How does a binder get a grip on a sheet of strands studded with charges? That is the problem posed by this site on the FKBP-type peptidyl-prolyl isomerase domain of human FKBP4, where acidic and basic side chains lie among aliphatic and aromatic ones. Covering a charged group strips away its water, a cost that new interactions must repay.

The target sequence is: GAIVEVALEGYYKDKLFDQRELRFEIGEGENLDLPYGLERAIQRMEKGEHSIVYLKPSYAFGSVGKEKFQIPPNAELKYELHLKSFE

Our binder is a nanobody, which starts as: DVQLVESGGGLVQAGGSLRLSCAASGFTISDYSMYWGRQAPGKGREWVSGISRYNGSTAYASSVKGRFTISRDNAKNTLYLQMNNLKPEDTALYYCARLDFSRGTPDYWGQGTQVTVSS

Predicted complex (target, then binder):
Amino acid sequence: GAIVEVALEGYYKDKLFDQRELRFEIGEGENLDLPYGLERAIQRMEKGEHSIVYLKPSYAFGSVGKEKFQIPPNAELKYELHLKSFE
Amino acid sequence: DVQLVESGGGLVQAGGSLRLSCAASGFTISDYSMYWGRQAPGKGREWVSGISRYNGSTAYASSVKGRFTISRDNAKNTLYLQMNNLKPEDTALYYCARLDFSRGTPDYWGQGTQVTVSS
């Protein structure tokens, strides 16, 4: 997969739970605690693009949630993304 | 010109407190998400705490949650980190940074302020 650099902020019900600048290979986002739907959104973006991405639960952390971020099961998430580079 | 200048670091005994300041110039801090990071000797950079431009919501690394508080004073264009119950593992160079969601990726962090916690 492609190597991307992104700045991201993750929100649950308007509460910030994740805020990072990351460089990673697409397909490896799970190891960085990124939801699958977020990686799919990144793949559709252009270099330099800023996007707001809304993820339904099945594209977010699903019926399990994410304890590390205190995200309950079946949570909808919002991410702000800035795709800085894409190789 | 965007500048971030950190201050307030120093030598403190374990259990003590410090308040770090990050004076911003060249932009309005309430227009941007911002964060504090730290770098201990021989380690990579670690995100410590952030504040959202969207609604002022805050988040913390698990290692500092309950002990550190991020805040900002928009009138002074200054970001703060109140650090309580300091531990030797908090020893690091602390820096503030701006997340740029609306433009390219220039380097927008300060030189940092050293915090040293003795046992």

Every structure and binding effect here is predicted by computation, and none is measured in a laboratory. Residues are numbered sequentially along each chain, without an antibody numbering scheme.

## Positions 59 and 100

Is the interaction likely to be reinforced by the binder replacements A59L/D100Y? Yes, it is predicted to be stronger. In CDR2, A59 rests against target L16 alone, while the longer leucine also reaches F17 and D18. In CDR3, D100 makes a backbone hydrogen bond to target H82, whereas tyrosine packs against that histidine. Binder Y35 also gains a hydrogen bond to target E21.

Covering more surface plausibly helps, though we cannot divide the credit between the replacements. This variant becomes the current lead.

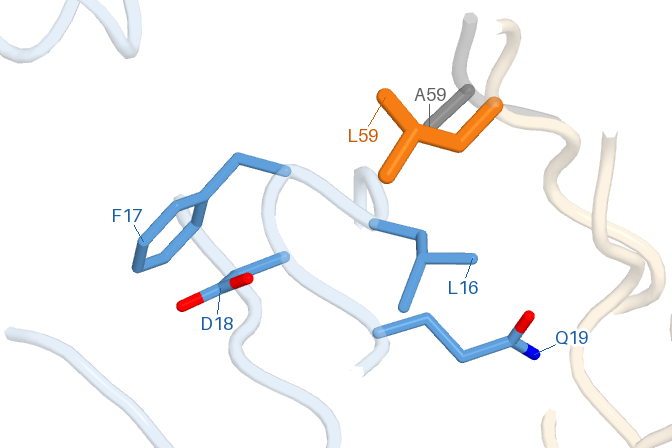
A59L is shown near target L16, F17, D18 and Q19, with the old side chain gray, the new one orange and target residues blue. Dashes in these pictures mark polar contacts in a single prediction; only those that persist from model to model count as bonds in the text.

## Positions 52 and 101

Could S52I/F101Y boost affinity? No, predicted binding falls sharply. Binder S52 lies against target Y11 and hydrogen-bonds to it, while F101 only grazes target H82. The variant cannot be placed reliably on the target, so its contacts are unknown. Losing the serine hydroxyl is one possible cause, but either replacement could be responsible. We keep the current lead.

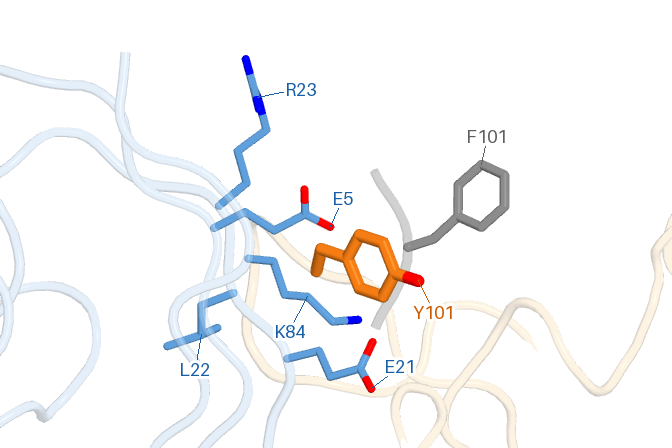
F101Y is shown with the old binder laid onto the new pose, near target E5, E21, L22, R23 and K84.

## Position 107

Does D107S leave affinity unchanged? No, predicted affinity increases. This CDR3 aspartate forms a salt bridge with target K84, but also sits near the negative charge of target E21. Neutral serine hydrogen-bonds to E21 instead, and binder Y54 gains packing against target K78. Relieving the repulsion seems worth more than the salt bridge, and we carry D107S forward.

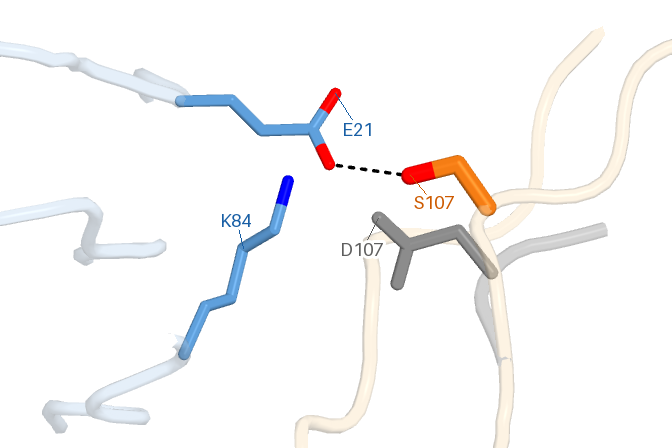
D107S is shown with target E21 and K84.

## Positions 54 and 57

Is Y54K/S57G likely to strengthen the interaction? No, it is predicted to undermine it severely. In CDR2, Y54 packs against target Y11 and K78 and hydrogen-bonds to the latter. Lysine still touches Y11, but puts a positive charge beside K78. Binder S57 rests on target L16 and hydrogen-bonds to its backbone, whereas glycine hardly reaches it.

Packing shifts elsewhere too, with gains for binder Y35 and Y100 and losses for S52 and L59. Repulsion and lost hydrogen bonds probably both contribute, and neither replacement is kept.

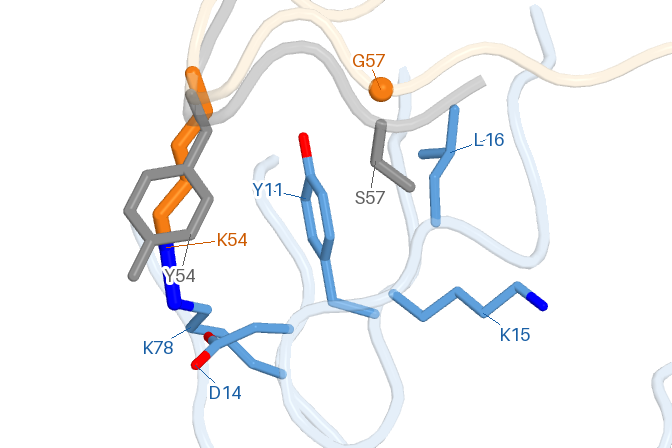
Y54K/S57G is shown with target Y11, D14, K15, L16 and K78.

## Position 50

Could G50T tighten binding? No, modelled binding is far weaker. Binder G50, in CDR2, only brushes target L16 and Q19, and with threonine there no dependable binding arrangement emerges. Light contact need not mean spare room: a branched side chain may crowd the interface or the nanobody's own residues. Glycine stays.

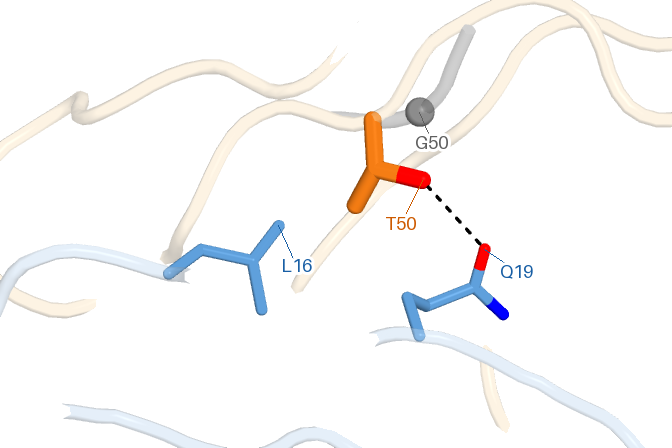
G50T is shown with target L16 and Q19.

## Positions 31 and 54

Does D31N/Y54K leave affinity intact? No, computed affinity drops. Position 31 in CDR1 has no lasting target contact as either residue. K54 again keeps its contact with target Y11 but trades packing and a hydrogen bond with K78 for like-charge repulsion. Binder F101 gains contacts with target A7, L8 and E9, evidently without making up the loss.

Both variants containing Y54K fare poorly, which casts suspicion on the lysine, although neither tests it alone. The current lead stands.

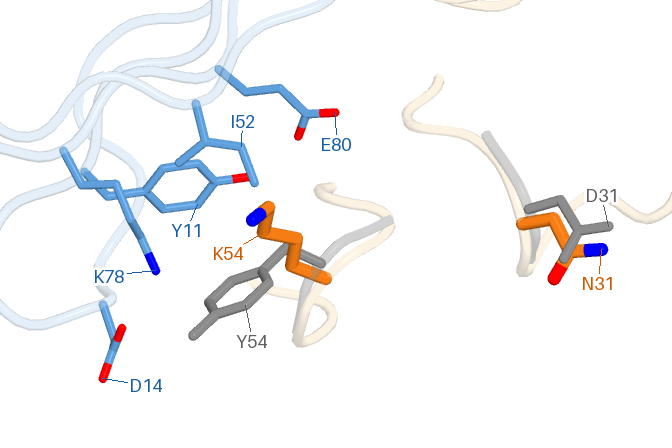
D31N/Y54K is shown with target Y11, D14, I52, K78 and E80.

## Position 33

Is S33R likely to reinforce the interface? No, it is predicted to weaken it greatly. S33, in CDR1, hydrogen-bonds to target E9. Arginine could in principle pair with that glutamate, yet the variant has no trustworthy placement on the target. Perhaps the long side chain cannot fit where serine does, since opposite charges help only when geometry allows. We retain serine.

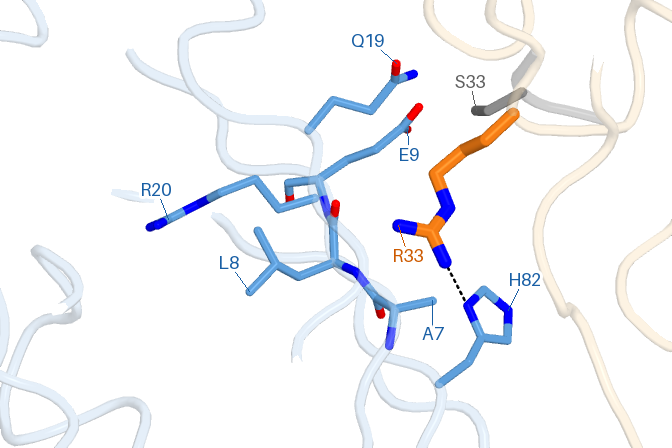
S33R is shown with target A7, L8, E9, Q19, R20 and H82.

## Position 99

Could L99F boost binding? No, predicted binding stays about level. In CDR3, L99 contacts target A7, E9 and E21, and phenylalanine adds L8, Q19 and R20. Binder Y100 and R103 also gain packing, but Y35 loses its hydrogen bond to target E21, and Y54 its packing against target K78. The gains and losses appear to cancel, so leucine remains.

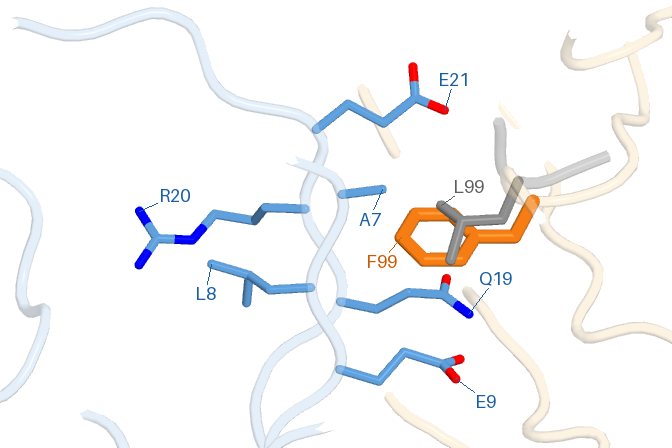
L99F is shown with target A7, L8, E9, Q19, R20 and E21.

## Positions 35 and 55

Does Y35H/N55R leave affinity as it is? No, predicted affinity falls steeply. Binder Y35 hydrogen-bonds to target E21, and N55 to the backbone of target D14. Histidine may be too short for the first bond and arginine too long for the second, but the modelled complex is too uncertain to tell. Both replacements are set aside.

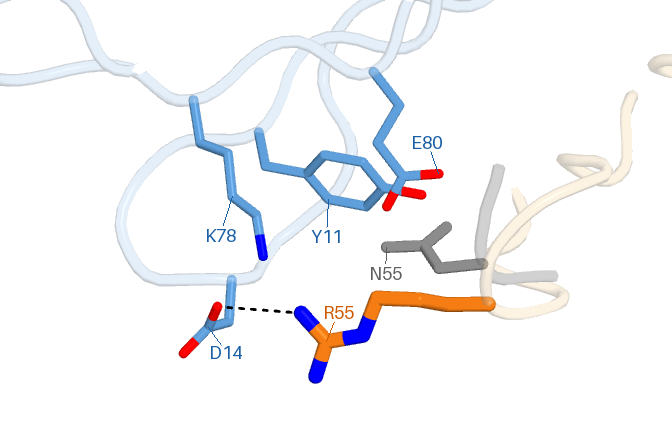
N55R is shown with the old binder laid onto the new pose, near target Y11, D14, K78 and E80.

## Positions 30 and 104

Is the interaction likely to be strengthened by S30R/G104S? Yes, the prediction improves. Neither position 30 in CDR1 nor position 104 in CDR3 touches the target consistently, before or after, so the contacts do not explain the gain. Both replacements join the current lead.

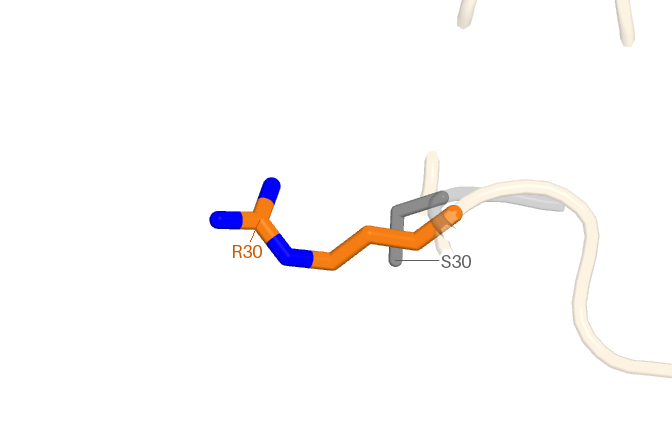
S30R is shown with no target residue close enough to be drawn.

## Position 101

Could F101H raise affinity? No, it is expected to stay about the same. Either ring packs against target H82, and the backbone hydrogen bond to that residue persists. Elsewhere, binder T58 gains a backbone hydrogen bond to target K15, while Y35 loses its bond to target E21 and L99 its contact with target A7. Histidine seems an adequate substitute, but with no clear gain we keep phenylalanine.

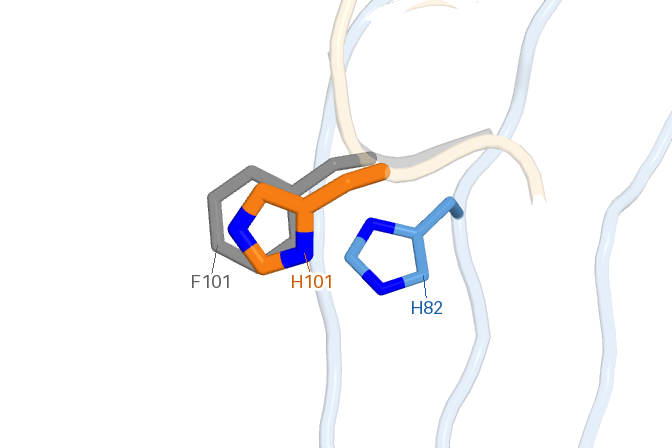
F101H is shown with target H82.

## Positions 52 and 101 revisited

Does S52L/F101Q preserve affinity? No, computed affinity drops a long way. In the current lead, S52 and F101 engage target Y11 and H82 respectively, each through packing and hydrogen bonding. The variant settles into no convincing arrangement. As with S52I, a larger hydrophobic residue displaces a small hydrogen-bonding one, but again position 101 changes too, so the cause remains open. We adopt neither replacement.

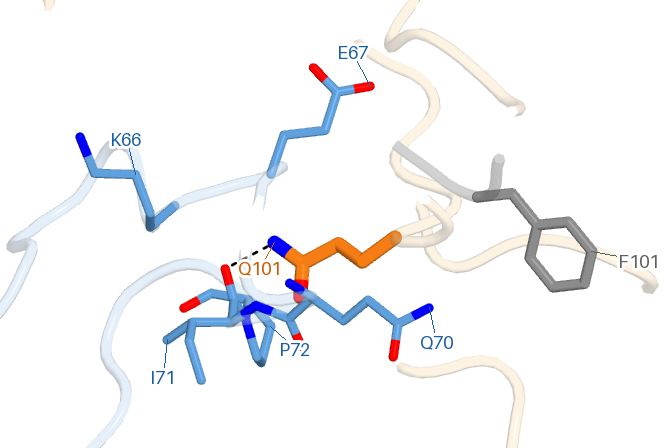
F101Q is shown with the old binder laid onto the new pose, near target K66, E67, Q70, I71 and P72.

## Position 33 revisited

Is S33Y likely to reinforce binding? No, predicted binding is badly undermined. Tyrosine has a hydroxyl, like the serine that bonds to target E9, but carries it at the far end of a bulky ring, and the variant cannot be positioned with confidence. Since arginine and tyrosine differ in charge yet fare alike, size is the likelier problem. S33 stays.

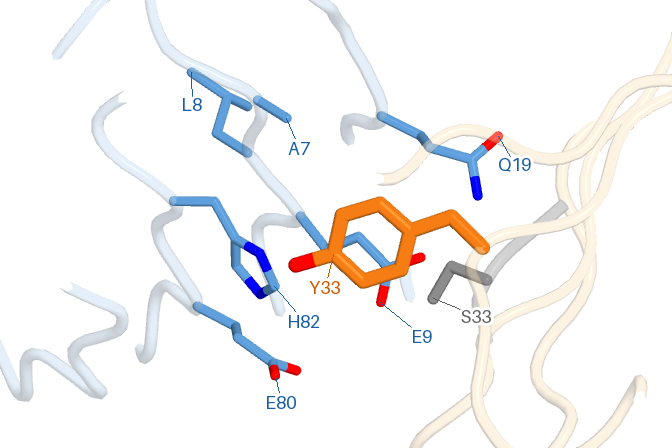
S33Y is shown with target A7, L8, E9, Q19, E80 and H82.

## Positions 53 and 100

Could R53N/Y100D improve binding? No, it is predicted to reduce it greatly. Binder R53 forms a salt bridge with target E80, whereas asparagine merely skims target E9. Y100 by now packs against target A7, H82 and K84, with a backbone hydrogen bond to E21. Aspartate gives these up for a backbone bond to K84 and brings its negative charge close to E21.

Binder Y35 and L99 also lose contacts, though F101 and R103 gain some. The repulsion recalls D107, but the lost salt bridge and packing may matter as much. The current lead is unchanged.

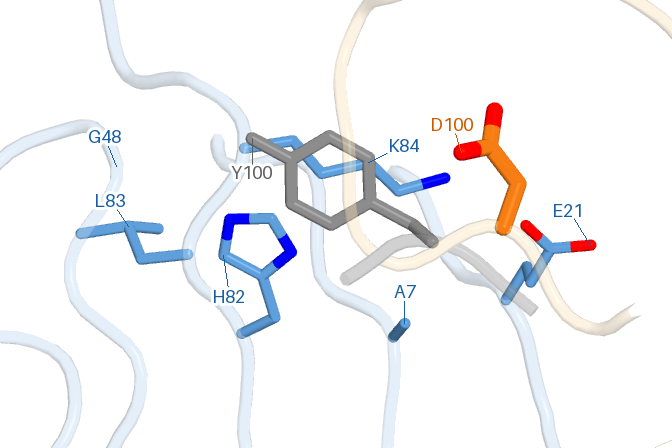
Y100D is shown with target A7, E21, G48, H82, L83 and K84.

## What does this target want?

The best design carries S30R/A59L/D100Y/G104S/D107S. It is predicted to bind far better than the starting nanobody, with a confidently modelled interface.

Its sequence is: DVQLVESGGGLVQAGGSLRLSCAASGFTIRDYSMYWGRQAPGKGREWVSGISRYNGSTLYASSVKGRFTISRDNAKNTLYLQMNNLKPEDTALYYCARLYFSRSTPSYWGQGTQVTVSS

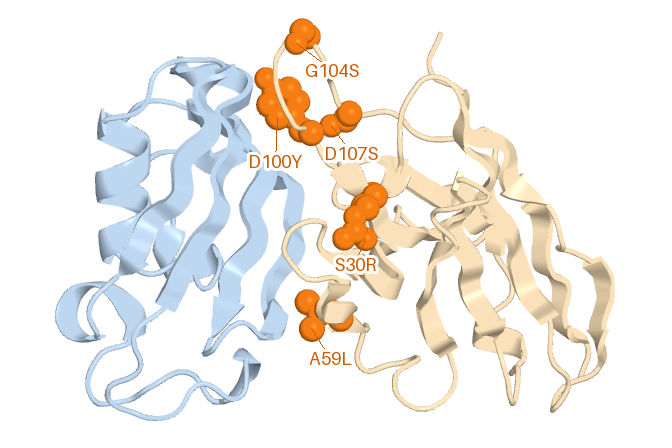
The final complex is shown with the target pale blue, the binder pale orange and the side chains that differ from the start as orange spheres.

The predictions favor small residues at binder positions 33 and 50: serine to bond with target E9, and glycine near target L16 and Q19. Less directly, from paired replacements, they favor S52 and Y54 against target Y11, R53 opposite target E80, Y35 bonding to target E21, and N55 and S57 bonding to the target's backbone.

Larger hydrophobic or aromatic side chains suit other positions. Binder L59 covers target L16 through D18, L99 spans target A7, E9, Q19 and E21, and Y100 and F101 lie against target H82. Phenylalanine at 99 or histidine at 101 is tolerated without clear benefit. Position 107 does better with neutral serine than with aspartate, and the pair R30 and S104 helps for reasons unseen.

The predictions argue against bulk at 33 and 50, and possibly at 52. They also disfavor negative charge near target E21 and, probably, positive charge near target K78. On a surface of such mixed charge, they favor a side chain that suits all its neighbors, even at the price of a salt bridge.